Reading a Minibinder Interface on a Gp49 Family Protein

The target is a Gp49 family protein from the Bacillus cereus group, and the sequence shown may be only one of its domains. The surface covered by the binder is built mostly from two helical stretches. One carries L6, N10 and L13. The other runs from I56 through E59, I60, R63, T66 and D67 to W70. Beside them lies an edge formed by A44, G45, C46, Y52 and D53. It is a mixed surface: greasy patches around L6, I60 and W70, with positive charge at R63 and negative charge at E59 and D67.

Target sequence: MNKITLDHINAILSDTQFEVDEKHGKLTIVTAMLPNGFTITESAGCVDPINYDKNIGIEICKRKITDKIWYLEGYCLQQKLYEKGDK

The binder is a 91-residue minibinder. In the starting model, its N-terminal loop (Y2, L3, I5) lay along L6, N10 and L13. Helix 1 brought D21 and F25 to R63, and the loop after it placed F33 against the A44 to D53 edge and Y36 on I60 and R63. Helix 4 set S77, F78, N81 and L82 around D67 and W70.

Starting design: GYLNIKDFDSLEEIILYILKDSIEFYEKAKGSFDGYLSDSDAKVVKEYYEYIRDNEPLSDKEVIKLVEELISKIDNSFLKNLLGAVINEFR

In silico complex, binder last:
Amino acid sequence: MNKITLDHINAILSDTQFEVDEKHGKLTIVTAMLPNGFTITESAGCVDPINYDKNIGIEICKRKITDKIWYLEGYCLQQKLYEKGDK
Amino acid sequence: GYLNIKDFDSLEEIILYILKDSIEFYEKAKGSFDGYLSDSDAKVVKEYYEYIRDNEPLSDKEVIKLVEELISKIDNSFLKNLLGAVINEFR
């Protein structure tokens, strides 16, 4: 396979453990433990705490984490293809 | 996961869903949270959403071409990856 499919990304996300924390009434922090044990942390916050909404912060963090997963999986695929090409 | 392609009847329907969801989330987050979808990316996404919506039905080939153009005009990596993965299923 020479492409990262949406099904592959969804499978990783389904097996990822997410933990949510909130700080200072304006900051959402989400940590992720991928199924292989690798960890990612992302955050999202407001300037004014009166505008803070936890659900928006969580969704931003999850989108950032998913983007990092895509990036990491792309690297892994590139490395696998490189190793095959050197044989 | 974000999206199950089999929940939709066509590529056009999937793309319209993704673009609409992105616009709605941009509207919820702007003015409150920093760093989601930029104002310039949101403008481009709205333009392509409205074009595709207003010109239904489009063939898969037509939708893929429009999405490739959209991807080339925006910076948001999450949205580019999602759109790219989706259109690749329909090539």
């Amino acid at each position: 396979m020479n492409k990262i499919t949406l099904d592959h990304i969804n499978a990783i996300l389904s097996d990822t453990q997410f933990e949510v924390d909130e700080k200072h009434g304006k900051l959402t922090i989400v940590t992720a433990m991928l199924p292989n044990g690798f960890t990612i942390t992302e955050s999202a916050g407001c300037v004014d705490p009166i505008n803070y909404d936890k659900n928006i912060g969580i969704e931003i963090c999850k989108r950032k984490i998913t983007d990092k997963i895509w990036y990491l999986e792309g690297y892994c695929l590139q490395q696998k293809l490189y190793e095959k090409g050197d044989k | 996961g974000y999206l199950n392609i089999k929940d939709f009847d066509s590529l056009e329907e999937i793309i319209l869903y993704i673009l609409k969801d992105s616009i709605e989330f941009y509207e919820k987050a702007k003015g409150s949270f920093d760093g989601y979808l930029s104002d310039s990316d949101a403008k481009v996404v709205k333009e392509y959403y409205e074009y595709i919506r207003d010109n239904e039905p489009l063939s898969d080939k037509e939708v893929i071409k429009l999405v490739e153009e959209l991807i080339s005009k925006i910076d948001n990596s999450f949205l580019k990856n999602l759109l790219g993965a989706v259109i690749n299923e329909f090539r």

The structures and the binding outcomes below were all computed from predicted interfaces, and none has been measured. Each trial is compared with the current lead, which at first is the starting design.

Trial 1. The modeled complex suggested that F25H, K28E and L82K together, versus the current lead, greatly loosened binding to the target, so the lead stood. In the lead, F25 on helix 1 lay against I56, E59, I60 and R63, K28 just reached I56, and L82 on helix 4 covered L6 and W70. None of the three replacements could be placed reliably against the target. Putting a charged lysine where leucine had met greasy L6 and W70 may have hurt, but the trial cannot separate the three changes.

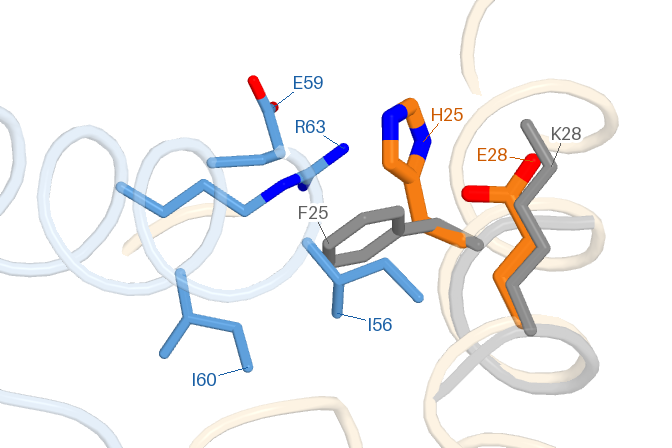
Close-up of F25H and K28E near target residues I56, E59, I60 and R63, with the old side chains gray, the new ones orange and the target's residues blue. Here and below, any dashes link polar atoms that lie close in one sampled model; the discussion ignores those that don't recur across predictions.

Trial 2. The F25L variant was predicted to bind the target more tightly than the current lead, and it became the new lead. Phenylalanine had touched I56, E59, I60 and R63. The smaller leucine kept all of these but I56, which the binder's K28 now covered instead. Y2 lost its contacts with L13 and T66. Leucine may simply fit better beside I60, but the contact changes alone do not account for the gain.

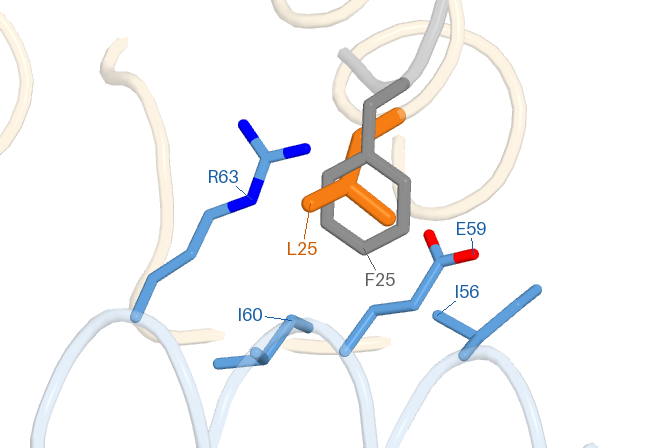
Close-up of F25L beside target residues I56, E59, I60 and R63.

Trial 3. I5L and its predicted consequence for complex formation with the target: about no difference, so the lead stayed as it was. Position 5 sits in the N-terminal loop, and both isoleucine and leucine rested on the target's L6. The two side chains are equally greasy and similar in size, which probably explains the even result.

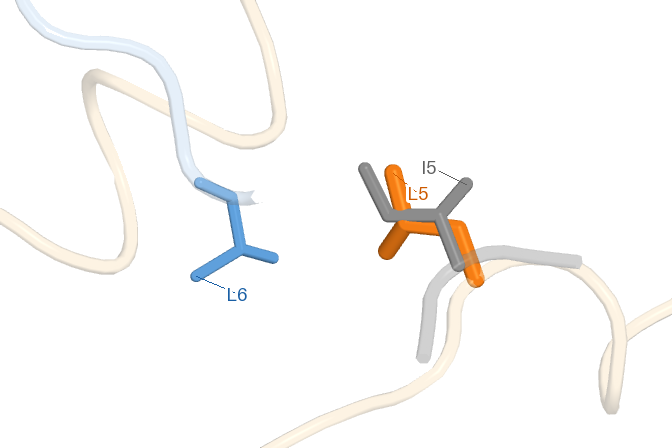
Close-up of I5L over target residue L6.

Trial 4. In the variant carrying N4A, L25M and L82M, the modeled bond with the target was weaker than in the current lead, which was kept. Residue 4, in the N-terminal loop, made only slight contact with N10 before and after. M25 held E59, I60 and R63 and added I56, while M82 still covered L6 and W70. The one listed loss was elsewhere, where the binder's Y36 came away from I60. These contacts do not explain the result well, and no single substitution can be blamed.

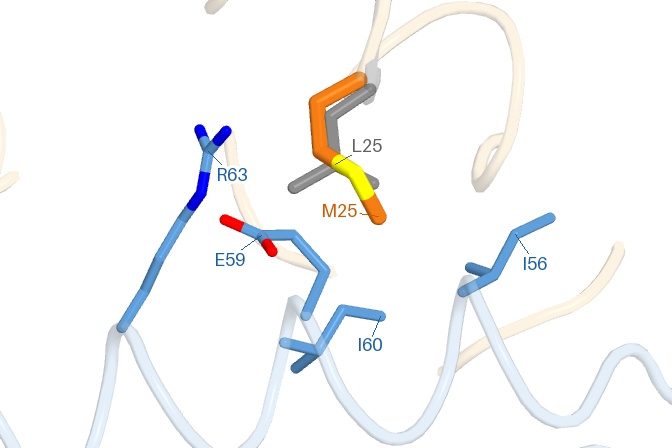
Close-up of L25M with target residues I56, E59, I60 and R63.

Trial 5. The modeled complex suggested that S32T, S77N and L82I, versus the current lead, loosened binding to the target, and the lead was retained. In the loop after helix 1, T32 touched N51 just as S32 had. On helix 4, I82 kept L6 and W70, but N77 lost the hydrogen bond that S77 had made to D67. The neighboring F78 also lost its backbone hydrogen bond to D67 and its contacts with D67 and W70. A weaker hold around D67 is a likely reason, though the three changes came as a group.

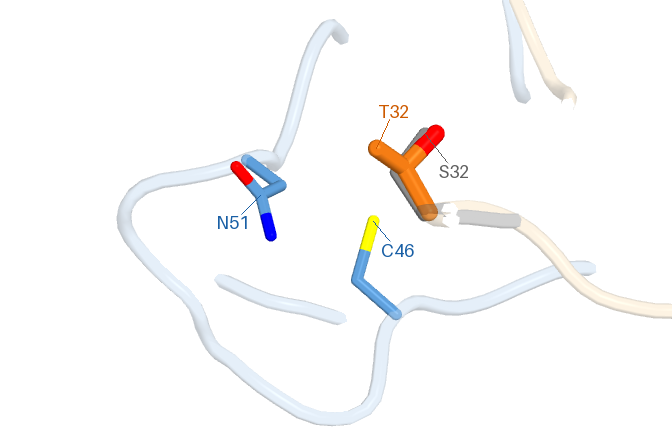
Close-up of S32T near target residues C46 and N51.

Trial 6. The F78R variant was predicted to bind the target far less tightly than the current lead, and it was not carried forward. F78, on helix 4, had lain across R63, T66, D67 and W70, with its backbone hydrogen-bonded to D67. R78 kept that backbone bond and still touched R63 and D67, but it lost T66 and W70. Nearby, A85 gained W70 while L82 lost it. The new positive charge also sat close to the target's positive R63, and that repulsion probably contributed to the drop.

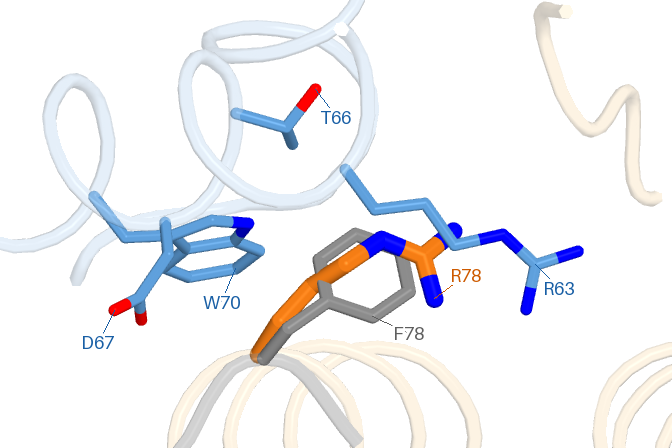
Close-up of F78R among target residues R63, T66, D67 and W70.

Trial 7. F33Y, F78E and E89Q, and their predicted consequence for complex formation with the target: a large loss, leaving the lead in place. The whole binder shifted. Y33 kept most of F33's contacts along the edge but lost Y52 and D53. E78 gave up all of F78's former contacts, touching K64 instead and lying near the like-charged E42. Q89, near the end of helix 4, gained a side-chain hydrogen bond to the backbone of I4. K28 also paired with E59, but Y2 lost its backbone bond to N10 and Y36 its bond to R63. Replacing a greasy aromatic with a charge at position 78 may have driven the shift, although the trial does not isolate it.

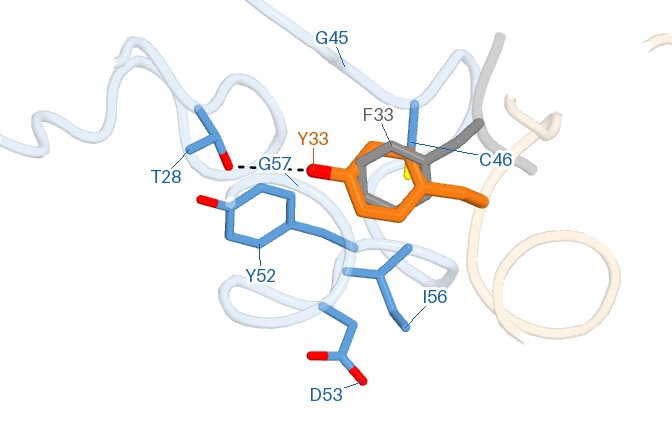
Close-up of F33Y near target residues T28, G45, C46, Y52, D53, I56 and G57.

Trial 8. In the variant with G1S, Y2I and N88D, the modeled bond with the target was stronger than in the current lead, and all three substitutions were carried forward. In the lead, Y2 had kept only a backbone hydrogen bond to N10. I2 lost that bond but settled against L6, N10, L13, T66 and W70. S1 moved from the fringe of N10 and S14 to the fringe of E59, residue 88 stayed in slight contact with K3, and L3 came off L6. The greasy isoleucine suits L6, L13 and W70, so it may have helped most, but the three were not tested apart.

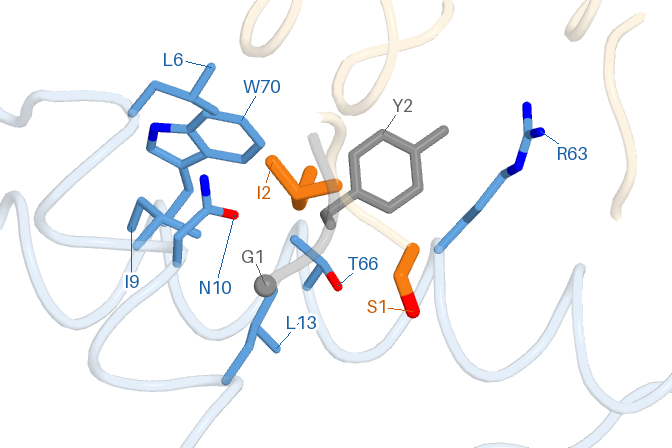
Close-up of G1S and Y2I near target residues L6, I9, N10, L13, R63, T66 and W70.

Trial 9. The modeled complex suggested that E12Q, versus the current lead, left binding to the target about unchanged, so the lead remained. Position 12 is on helix 1, and neither glutamate nor glutamine made any lasting contact with the target. Removing a charge that far from the interface would be expected to matter little.

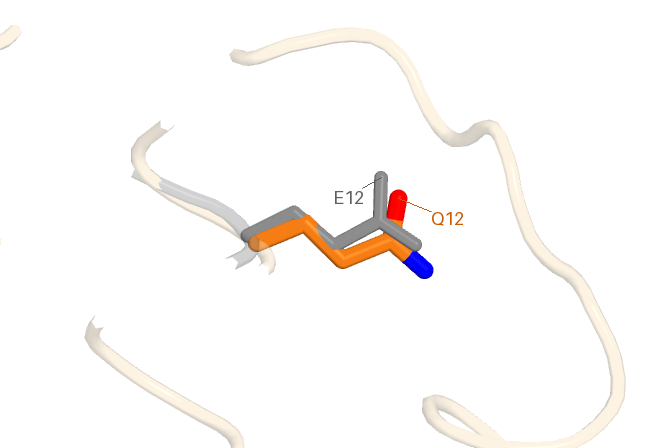
Close-up of E12Q, with no target residue near enough to be drawn.

Trial 10. The A85H variant was predicted to bind the target less tightly than the current lead, which was kept. A85, on helix 4, rested on L6. H85 lost that contact, touched W70 and made a side-chain hydrogen bond to the backbone of I4. The new bond evidently did not compensate in the model, perhaps because histidine is too bulky for a place that alanine filled.

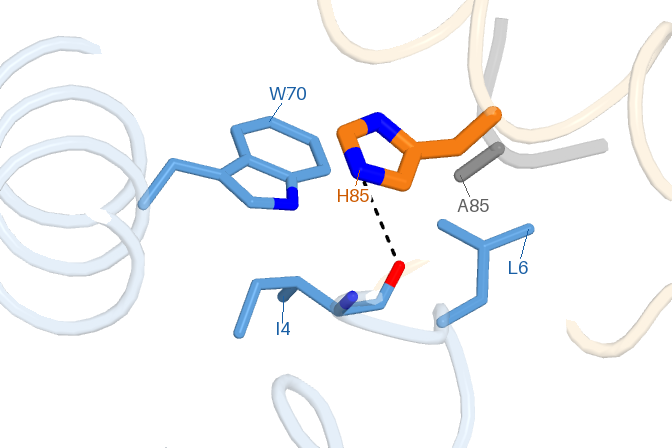
Close-up of A85H near target residues I4, L6 and W70.

Trial 11. L25R and its predicted consequence for complex formation with the target: a loss, so leucine stayed in the lead. L25, on helix 1, had touched E59, I60 and R63. R25 formed a salt bridge with E59 but gave up I60 and placed its positive charge near R63. Elsewhere, I2 gained I9 and L82 gained L6. Repulsion from R63 may have cancelled the benefit of the salt bridge.

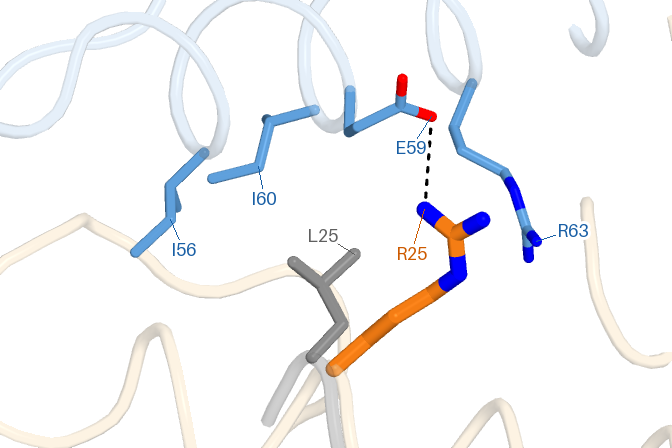
Close-up of L25R among target residues I56, E59, I60 and R63.

Trial 12. In the A85T variant, the modeled bond with the target was about as strong as in the current lead, and the lead did not change. T85 kept A85's contact with L6, added T5 and formed a hydrogen bond to W70. In the N-terminal loop, I2 exchanged its side-chain contact with N10 for a backbone hydrogen bond to the same residue. Threonine is still fairly small, which may be why it was tolerated here, but the extra contacts brought no clear predicted benefit.

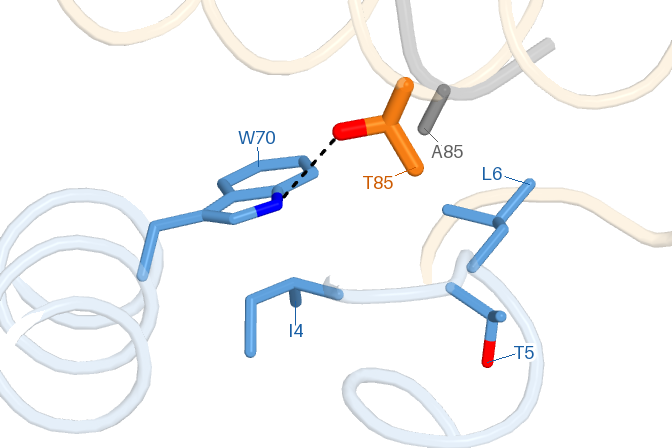
Close-up of A85T near target residues I4, T5, L6 and W70.

Trial 13. The modeled complex suggested that S32W, versus the current lead, tightened binding to the target, and W32 was carried forward. S32, in the loop after helix 1, had touched only N51. W32 spread over A44, G45, C46, Y52, D53, I56, G57 and I60, and its side chain hydrogen-bonded to the backbone of N51. F33 gave up A44 and Y52 but gained a backbone-to-backbone hydrogen bond with G45, while D34 formed a salt bridge with K64. The large aromatic surface of tryptophan probably accounts for much of the gain.

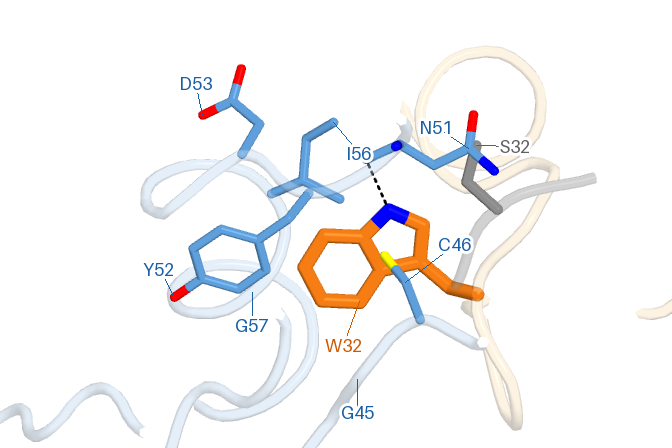
Close-up of S32W among target residues G45, C46, N51, Y52, D53, I56 and G57.

Trial 14. The D34N variant was predicted to bind the target about as tightly as the current lead, which stood. D34, in the same loop, had formed a salt bridge with K64. N34 lost the charge pairing but hydrogen-bonded to K64 through both its side chain and its backbone, and its side chain also reached the backbone of S43. The new polar contacts plausibly made up for the lost charge.

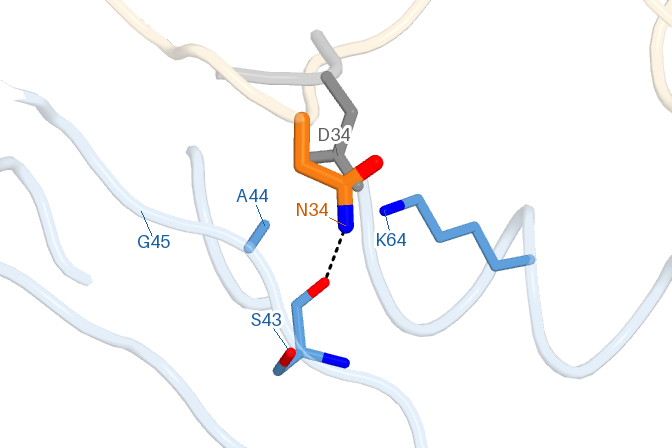
Close-up of D34N near target residues S43, A44, G45 and K64.

Trial 15. N81L and its predicted consequence for complex formation with the target: about no difference, so N81 stayed. On helix 4, N81 had hydrogen-bonded to D67 and touched W70. L81 lost the bond but kept W70. Around it, I2 gained L6 while A85 lost it. Leucine's greasy contact with W70 may have offset the missing hydrogen bond.

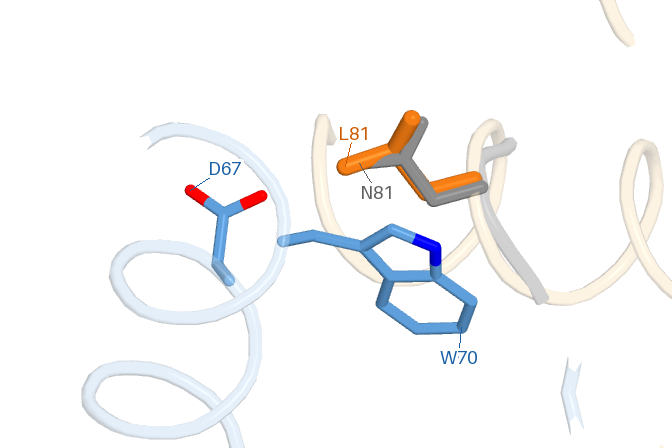
Close-up of N81L beside target residues D67 and W70.

Trial 16. In the L25K variant, the modeled bond with the target was weaker than in the current lead, which kept its leucine. L25 now lay on E59 and R63, whereas K25 made only slight contact with E59. Several bonds nearby also disappeared: D21 to R63, Y36 to R63 and N81 to D67. I2 gained L6. Bringing a positive charge toward positive R63 is a plausible cause of the disturbance.

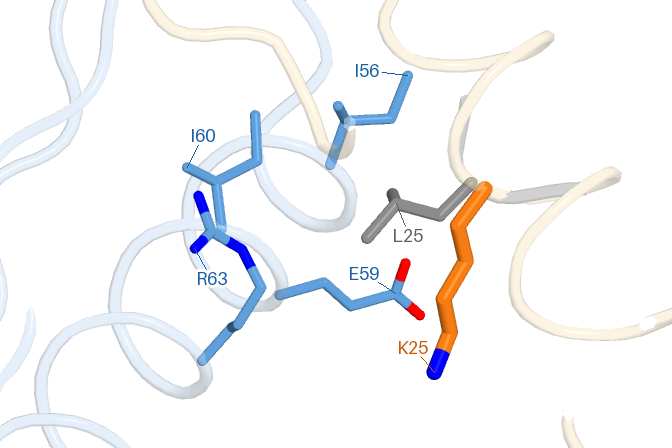
Close-up of L25K near target residues I56, E59, I60 and R63.

Trial 17. The modeled complex suggested that F78D, versus the current lead, greatly loosened binding to the target, and it was not carried forward. F78 had covered R63, T66, D67 and W70. D78 touched only D67, a residue of like charge, and the whole binder shifted. S22 gained a hydrogen bond to R63 and K28 a salt bridge with E59, but I2 lost its bond to N10 and its contacts with T66 and W70. Repulsion between D78 and D67 probably contributed.

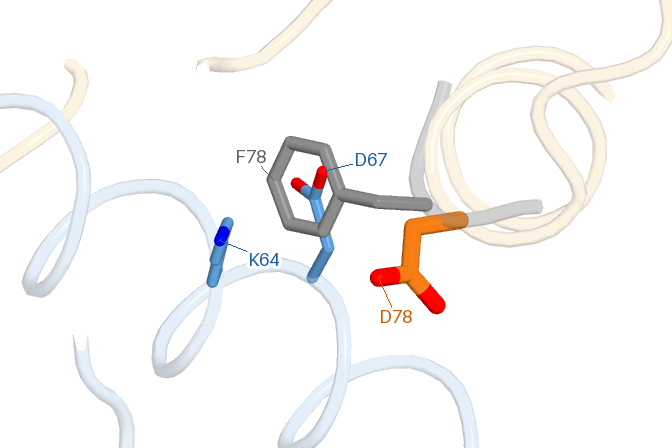
Close-up of F78D near target residues K64 and D67, with the old binder laid onto the new pose.

Trial 18. The variant with W32Y, F33E and Y36F was predicted to bind the target about as tightly as the current lead, which was retained. Y32 kept much of W32's coverage but lost contact with Y52 and D53, and its side chain hydrogen-bonded to the backbone of D53 instead of N51. E33 kept the backbone bond to G45 and added C46 and V47. F36 still lay on R63 but lost the hydrogen bond that Y36 had made there. Gains and losses may have balanced, and the trial cannot say how each substitution would fare alone.

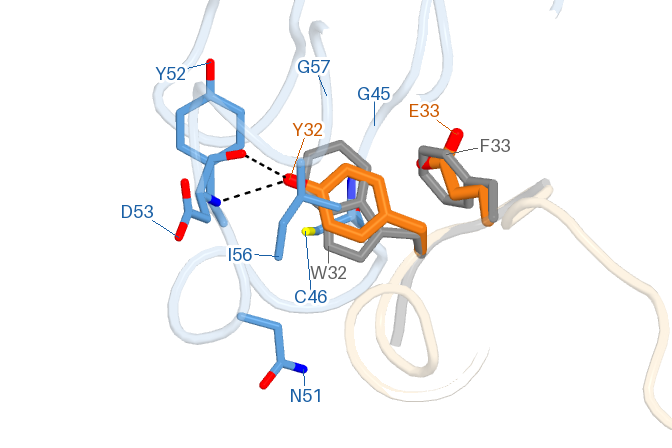
Close-up of W32Y and F33E among target residues G45, C46, N51, Y52, D53, I56 and G57.

Trial 19. D21P and its predicted consequence for complex formation with the target: a loss, so D21 was kept. D21, on helix 1, had formed a salt bridge with R63, and P21 only grazed that residue. S22 gained a hydrogen bond to R63 and I2 gained L6, but these did not make up the difference in the model. The lost charge pairing is the likeliest reason, although proline can also disturb a helix.

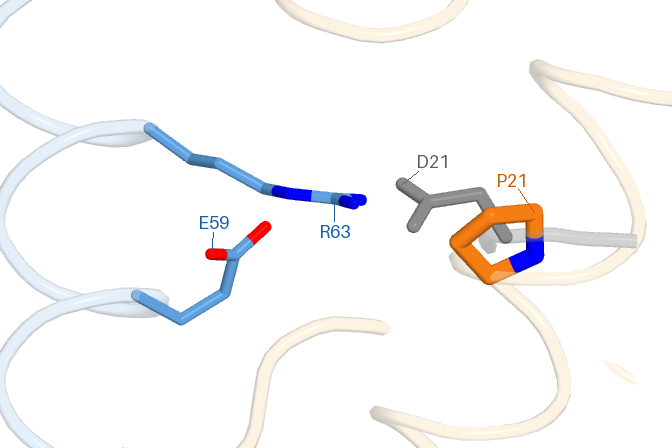
Close-up of D21P near target residues E59 and R63.

The last lead was therefore the best design overall. It differs from the start by G1S, Y2I, F25L, S32W and N88D, and it was predicted to bind far better than the starting design.

Final design: SILNIKDFDSLEEIILYILKDSIELYEKAKGWFDGYLSDSDAKVVKEYYEYIRDNEPLSDKEVIKLVEELISKIDNSFLKNLLGAVIDEFR

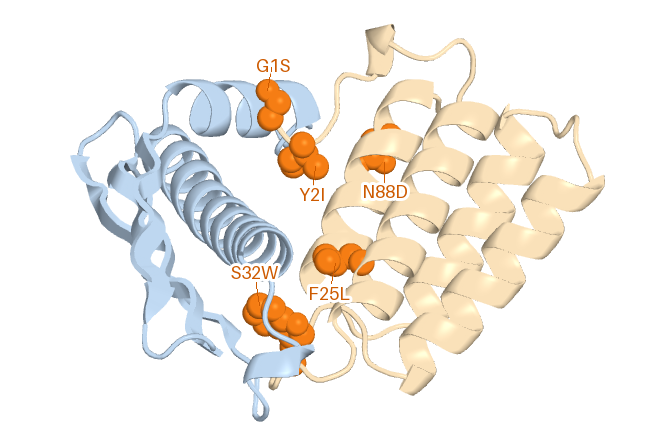
The whole final complex, with the target pale blue, the binder pale orange and the side chains that differ from the start shown as orange spheres.

What this target wants from a binder, as far as these predictions go, is greasy contact in a few well-chosen places, with charge used sparingly. The clearest case is position 78 on helix 4, where the predictions favor phenylalanine across R63, T66, D67 and W70. Arginine and aspartate each failed badly there on their own, and glutamate was part of a group that did too.

At position 25, near E59, I60 and R63, the predictions favor leucine. It did better than phenylalanine, while arginine and lysine both did worse. Methionine appeared only in a losing group, so its own effect is unknown. At position 32, a large aromatic is favored against the edge from A44 to D53. Tryptophan clearly beat serine, and tyrosine held even, though only alongside two other changes. At position 2, isoleucine suits the greasy ground between L6, L13 and W70, but its gain came together with G1S and N88D.

Position 21 appears to need an acidic residue to pair with R63, with the caution that only proline was tried in its place. Position 85 favors a small side chain: alanine and threonine were about equal, and histidine was worse. At position 82, leucine lies on W70, but its replacements were tested only in groups, so the preference for it is tentative.

Other positions look forgiving. I5L, E12Q, D34N and N81L each made little predicted difference, which leaves room to adjust them for other reasons. The main thing to avoid is a charge placed near its like on the target, especially a positive one by R63 or a negative one by D67. A new salt bridge or hydrogen bond is also no guarantee of a gain: L25R and A85H each added one and were still predicted to bind less well.